A glutamate near the end of a helix marks this site on the target, a response regulatory domain-containing protein from an unclassified Bosea. The same helix displays methionines and aspartates, and a loop and strand run alongside. The binder is a nanobody, numbered sequentially along its chain rather than by an antibody scheme. Plausible as they may be, all structures and binding effects here are computed, not measured.

Target sequence: MSSLVVLVVEDDAMIRMDVVSMIEDAGIEVVEASNADEAILLLESRPEITVVFTDIEMPGSMNGLKLAFAVRDRWPPVTIIIASGRIRPQPDEMPTDVTFLRKPYSEASVMEAVRRAA

Starting binder: QVQLVESGGGLVQTGDSLRLSCAASGRTSSIRGMGWFRQAPGKERELVAAITSSGSSTYYADFAKGRFTISRDNAKNMLYLRMSSLKPEDTAVYYCAAKVRGSYFGDEEYWDYWGQGTQVTVSS

Folding the sequences together gives this model.
Amino acid sequence: MSSLVVLVVEDDAMIRMDVVSMIEDAGIEVVEASNADEAILLLESRPEITVVFTDIEMPGSMNGLKLAFAVRDRWPPVTIIIASGRIRPQPDEMPTDVTFLRKPYSEASVMEAVRRAA
Amino acid sequence: QVQLVESGGGLVQTGDSLRLSCAASGRTSSIRGMGWFRQAPGKERELVAAITSSGSSTYYADFAKGRFTISRDNAKNMLYLRMSSLKPEDTAVYYCAAKVRGSYFGDEEYWDYWGQGTQVTVSS
């Protein structure tokens, strides 16, 4: 039985709903956030979160790449999956040991990334 | 098979509130998402709001944000749409819909079951 709890961080409500629903259909617990600040609060209050799935391209005080660095620094066991449509970070512009997904991603690619984090 | 039956539509005045209900029956355990669509005369059918079967995630179209609330009662197999601050532009046939796949909520062809629709008419 998987012990995964996935935090999905995505500002677009339709995209967030799709990703959350894909992961929930596989029997995996999901927590959602619409921005990085909300995600940080959830990580601070929910120690059972084991995976962060975040979009890089989010408006606000912190984008998904900054979030990924914060997660690696403050919660090192947490697996990080980063999704991007336009931004192509160089390997040295990302935290170590992250999985990268290019948008538009398919249900299959999302689930492959999540299952690999197990 | 899943059957969906809407109720609660009617004629109301601008500014009124109205609650639409949708009763689901049949193989409801297969449902992964439910939603409300609407179709005004001469326009394409559009998604109003959607909710996952767990209730963990909701979506609202821009015109619905702040005015409409989608909710479920899983024990009763009911879906609701509470509409407040109604405007003449909200005049439409409202459809309850359900899907067996928890993805592609924005793609109407991935919605598997549809109700007959209930008319909402908002007068000035």
């Amino acid at each position: 039985m998987s012990s995964l709890v996935v935090l999905v961080v995505e500002d677009d409500a339709m995209i967030r709903m799709d990703v959350v629903s894909m992961i929930e259909d596989a029997g995996i617990e999901v927590v959602e956030a619409s921005n990085a600040d909300e995600a940080i609060l959830l990580l601070e209050s929910r120690p059972e979160i084991t995976v962060v799935f975040t979009d890089i391209e989010m408006p606000g005080s912190m984008n998904g790449l900054k979030l990924a660095f914060a997660v690696r620094d403050r919660w090192p066991p947490v697996t990080i999956i980063i999704a991007s449509g336009r931004i192509r970070p160089q390997p040295d512009e990302m935290p170590t040991d992250v999985t990268f997904l290019r948008k538009p991603y398919s249900e299959a690619s999302v689930m492959e990334a999540v299952r690999r984090a197990a | 098979q899943v059957q969906l039956v809407e109720s609660g539509g009617g004629l109301v005045q601008t500014g009124d509130s109205l609650r639409l209900s949708c009763a689901a029956s049949g193989r409801t355990s297969s449902i992964r998402g439910m939603g409300w669509f609407r179709q005004a005369p001469g326009k394409e059918r559009e998604l109003v709001a959607a909710i996952t079967s767990s209730g963990s995630s909701t979506y609202y179209a821009d015109f619905a944000k702040g005015r409409f609330t989608i909710s479920r009662d899983n024990a009763k197999n009911m879906l609701y749409l509470r509409m407040s601050s109604l405007k003449p532009e909200d005049t439409a046939v409202y459809y309850c819909a359900a899907k067996v796949r928890g993805s592609y909520f924005g793609d109407e062809e991935y919605w598997d079951y549809w109700g007959q629709g209930t008319q909402v008419t908002v007068s000035s």

At the outset, the binder's CDR2 hydrogen-bonds to target E24 and E32 and covers A13, M14 and M17. CDR3 lies along target D18, S21 and M22, while binder R32 and R101 form salt bridges with target D25 and E107, respectively. Each mutant is built on, and compared with, the best design so far, called the incumbent.

## Mutant 1: S53G and S54R

Following S53G and S54R in CDR2, the binder is predicted to bind much more tightly. S53 has no steady contact, whereas G53 hydrogen-bonds through its backbone to target E24. R54 replaces serine's side-chain bond to E24 with a backbone bond and packs against target E24 and G27. Binder T52 and S56 also gain bonds to E24. Glycine's flexibility may let the loop curl around the carboxylate, though neither mutation is tested alone. This mutant becomes the incumbent.

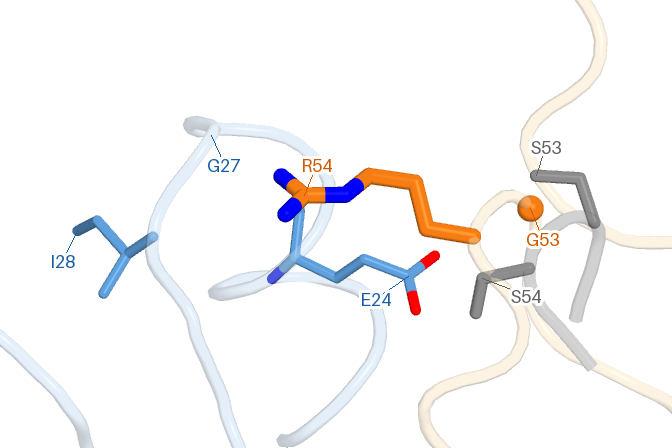
S53G and S54R beside target E24, G27 and I28, with old side chains gray, new ones orange and target residues blue. In every panel, a dashed line is a polar contact in that particular model; the text counts only contacts that most of the models share.

## Mutant 2: T58I and S103P

Here T58I in CDR2 and S103P in CDR3 raise predicted binding. Like threonine, I58 only grazes target M17 and E32, and P103 rests on target D18 and M22 just as serine does. These contacts do not explain the gain, although proline may stiffen CDR3 in a useful shape. Both mutations are carried forward.

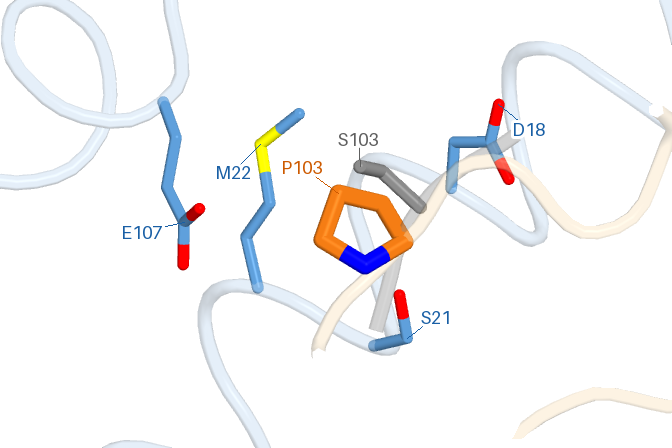
S103P with target D18, S21, M22 and E107.

## Mutant 3: R32S and S57G

The computed outcome of R32S and S57G is improved engagement. In CDR1, an arginine that by now only packs against target D25 gives way to a serine that hydrogen-bonds to it. G57 gives up serine's packing on target M17 and V20 and its bond to E32, and binder A50 leaves M17. However, the backbone of binder I58 now bonds to E32, perhaps because glycine allows a closer approach. Both mutations join the incumbent.

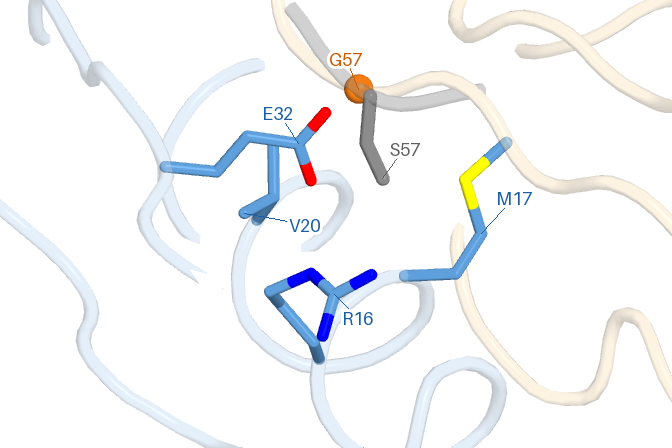
S57G with target R16, M17, V20 and E32.

## Mutant 4: G57V and Y59K

With G57V and Y59K, the modelled interaction loses much of its strength. No reliable pose emerges, so the new contacts are unknown. Valine may crowd the spot where glycine skims target M17, V20 and E32, and lysine may poorly replace the ring covering target A13, M14 and M17. The incumbent stands.

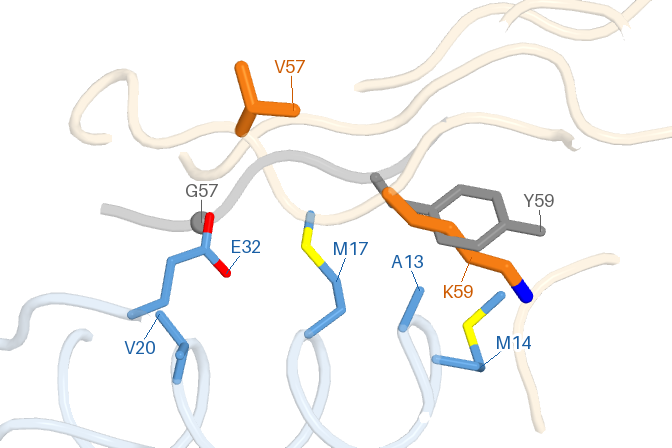
G57V and Y59K laid onto the earlier design's pose, with target A13, M14, M17, V20 and E32.

## Mutant 5: G102S and F105I

The binder with G102S and F105I in CDR3 is expected to bind less avidly than the incumbent. S102 loses glycine's backbone hydrogen bond to target D25. I105 keeps the backbone bond to target D18, but packs on M14 and M17 where phenylalanine covers M17 and S21. Either change could account for the loss, and neither is kept.

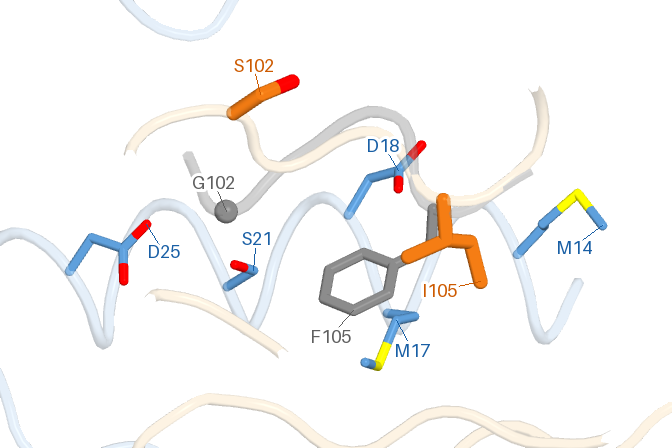
G102S and F105I with target M14, M17, D18, S21 and D25.

## Mutant 6: T52N and Y59V

Following T52N and Y59V, predicted binding is far weaker. V59 still touches tyrosine's hydrophobic patch, but N52 barely reaches target M17, losing threonine's packing on M17 and S21 and its bond to E24. The backbone bonds from binder residues 53 to 55 to E24 also vanish. A new salt bridge from binder R54 to E24 apparently cannot compensate, and the mutant is discarded.

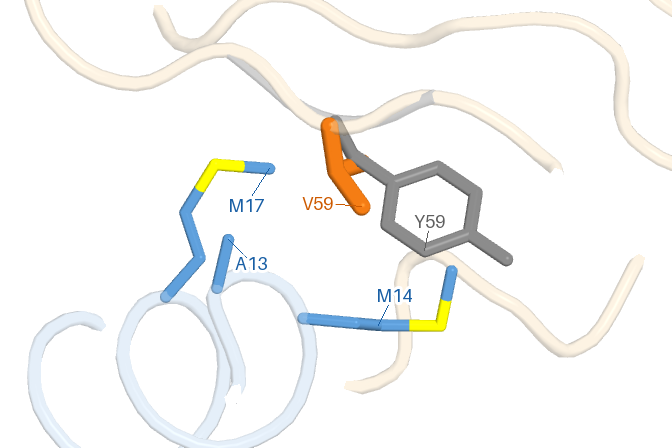
Y59V with target A13, M14 and M17, the old binder laid onto the new pose.

## Mutant 7: R101D and P103N

Here R101D and P103N lower predicted binding. R101 only brushes target D25 in the incumbent, but D101 puts a negative charge near target E107, where repulsion is likely. N103 keeps proline's contact with target M22 and loses that with D18. Although binder S32 gains a bond to target S21, the incumbent remains.

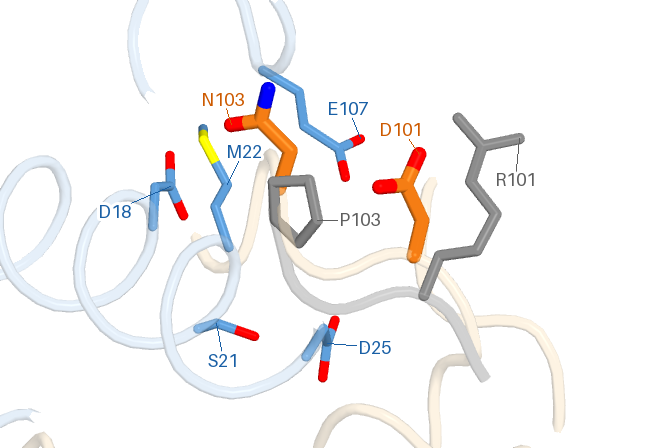
R101D and P103N with target D18, S21, M22, D25 and E107.

## Mutant 8: Y59E and F105L

The computed outcome of Y59E and F105L is a large loss. E59 forms a salt bridge with target R16 but no longer covers M14. L105 packs on target M14, abandoning M17, S21 and the bond to D18. Binder Y104 moves onto M17 and S21, while P103 loses its packing and G55 its bond to target E24. The charge pair seems a poor trade for the rings, and both mutations are dropped.

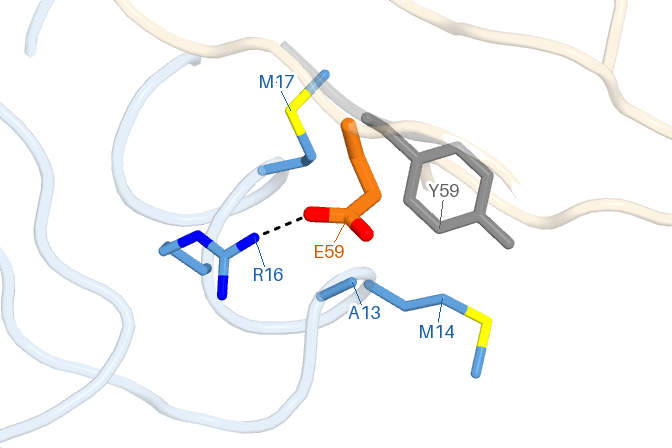
Y59E with target A13, M14, R16 and M17.

## Mutant 9: R54S and K99R

With R54S and K99R, the modelled interaction is far weaker than the incumbent's. Neither side chain at CDR3 position 99 makes steady contact, which points toward position 54. Serine bonds to target E24 but lacks arginine's backbone bond and its packing on E24 and G27. Binder G53 and G55 also release E24, suggesting that R54 supports the whole turn. The incumbent stays.

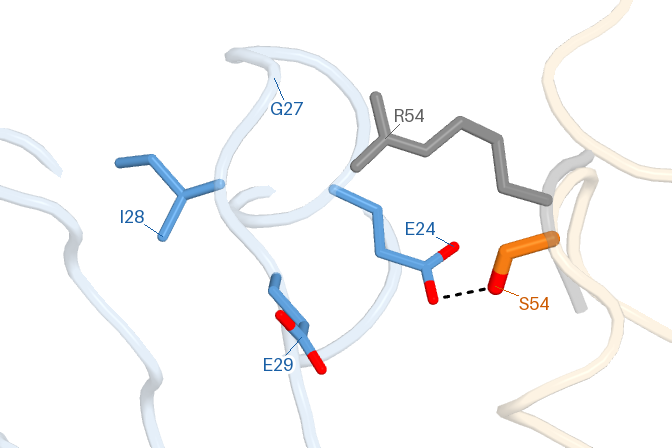
R54S with target E24, G27, I28 and E29.

## Mutant 10: I58V and F105L

The binder with I58V and F105L is predicted to bind less avidly. V58 preserves the backbone bond to target E32. L105, however, merely grazes target M14, losing phenylalanine's contacts with M17, S21 and D18, and binder P103 slips off target M22. The missing ring is the likelier cause, and neither mutation is retained.

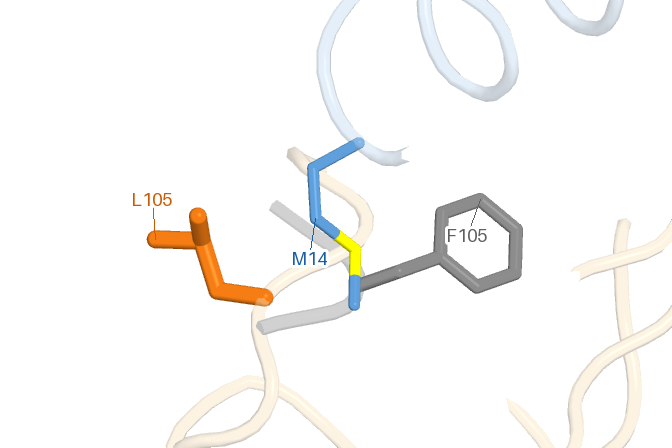
F105L with target M14, the old binder laid onto the new pose.

## Mutant 11: G53M and G57T

Following G53M and G57T, the binder is expected to bind much less tightly. T57 adds packing on target M17 and a bond to E32, but M53 makes no steady contact. The backbone bonds from binder residues 53 to 55 to target E24 disappear, probably outweighing those gains. The incumbent keeps both glycines.

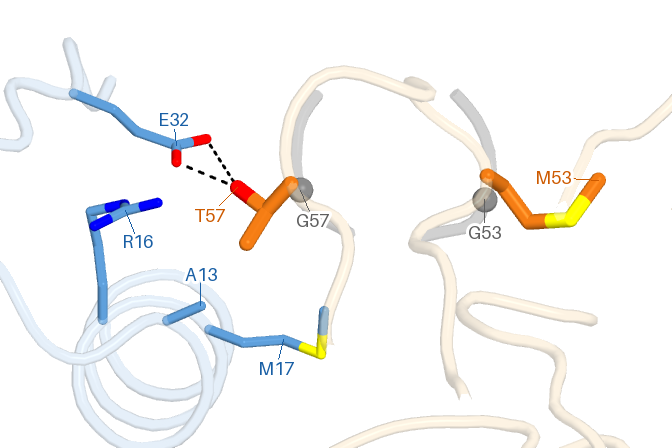
G53M and G57T with target A13, R16, M17 and E32, the old binder laid onto the new pose.

## Mutant 12: G57S and P103S

Here G57S and P103S, which restore two starting serines, reduce predicted binding. S57 regains its contacts with target M17, V20 and E32, but the backbone bonds from binder I58 to E32 and G55 to target E24 are lost. S103 touches target M22 but not D18. The new contacts apparently do not repay the lost ones, so the incumbent stands.

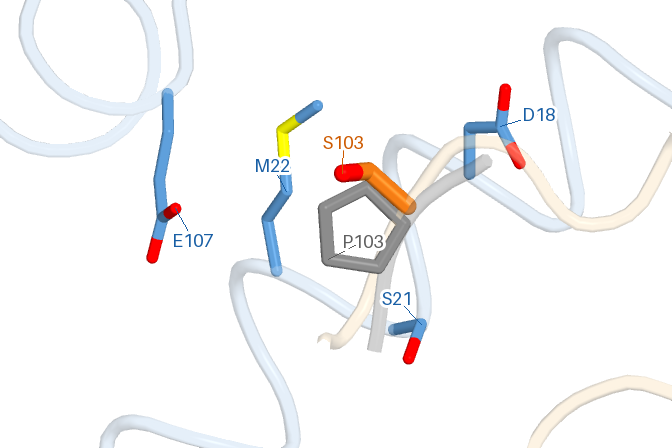
P103S with target D18, S21, M22 and E107.

## Mutant 13: G57P and I58F

The computed outcome of G57P and I58F is a steep loss of engagement. The mutant has no dependable pose, so contacts cannot explain the result. Proline might distort the backbone that lets binder I58 bond to target E32, or phenylalanine might be too bulky. Both are set aside.

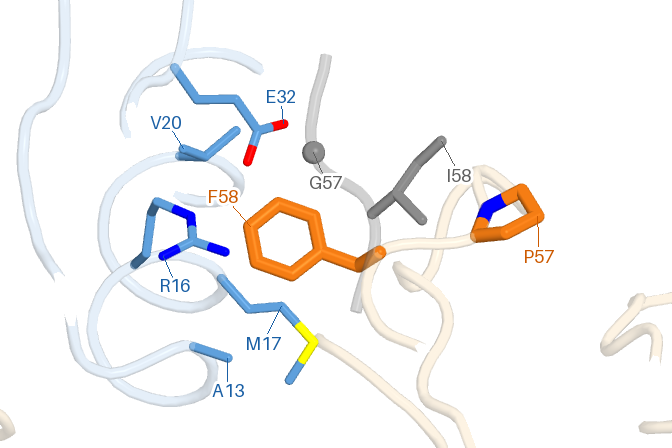
G57P and I58F with target A13, R16, M17, V20 and E32.

## Mutant 14: R54S and G55D

With R54S and G55D, the modelled interaction weakens sharply. S54 again offers only a side-chain bond to target E24, and D55 loses glycine's backbone bond to it. Binder T52 and G53 let go of E24 too. An aspartate near this glutamate is plausibly unfavorable, but R54S also fares badly without it in mutant 9. The incumbent is unchanged.

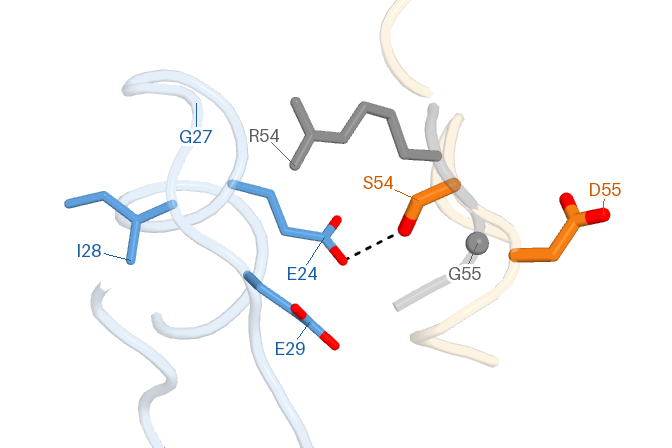
R54S and G55D with target E24, G27, I28 and E29.

## Mutant 15: G53K and Y59R

The binder with G53K and Y59R is predicted to bind far less avidly. K53 keeps the backbone bond to target E24, so that bond does not strictly require glycine. R59 packs on target A13 and M14 but loses tyrosine's contact with M17, which may contribute to the loss. Neither mutation is adopted.

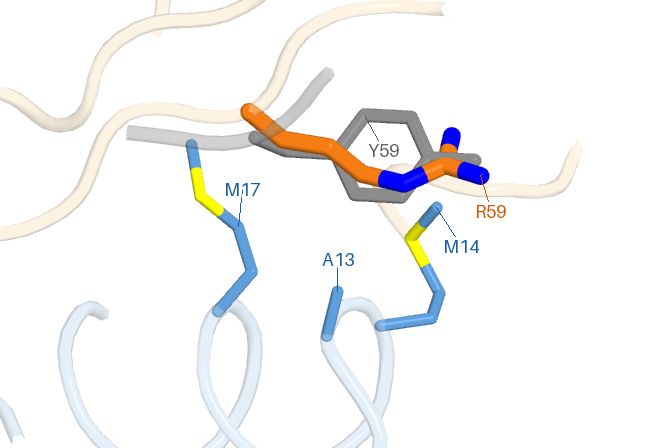
Y59R with target A13, M14 and M17.

## The resulting design

The best design overall is mutant 3, carrying R32S, S53G, S54R, S57G, T58I and S103P. It is predicted to bind far better than the starting binder, with a confidently modelled interface.

Final binder: QVQLVESGGGLVQTGDSLRLSCAASGRTSSISGMGWFRQAPGKERELVAAITGRGSGIYYADFAKGRFTISRDNAKNMLYLRMSSLKPEDTAVYYCAAKVRGPYFGDEEYWDYWGQGTQVTVSS

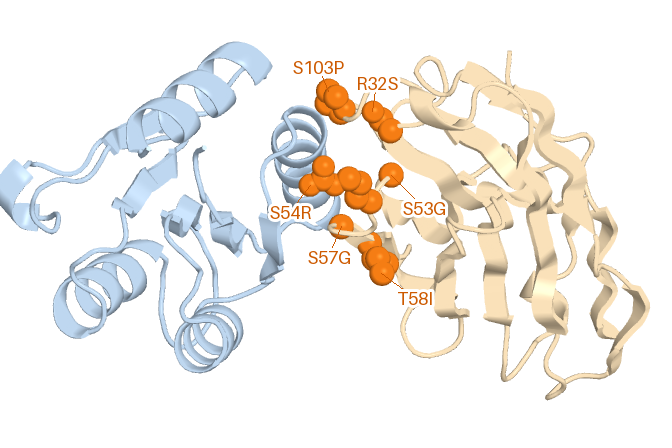
The final complex, with the target pale blue, the binder pale orange and side chains that differ from the start as orange spheres.

## What this target wants

The predictions favor a CDR2 turn that surrounds target E24 with hydrogen bonds, from the side chains of binder T52 and S56 and the backbone of residues 53 to 56. Glycine suits positions 53 and 55, and arginine at 54 appears to contribute packing rather than a salt bridge. Glycine is also preferred at 57, next to the backbone bond from binder I58 to target E32.

Along the helix, the predictions favor aromatic rings: binder Y59 over target A13, M14 and M17, and binder F105 over target M17 and S21. In CDR3, P103 rests on target D18 and M22, and the backbones of Y104 and F105 bond to D18. Small residues, binder S32 and G102, hydrogen-bond to target D25.

The changes to avoid are replacing either ring with an aliphatic or charged side chain, enlarging the glycines, shortening R54, and placing acids near target E24 or E107. Because every mutant carries two mutations, these preferences for single positions remain inferences.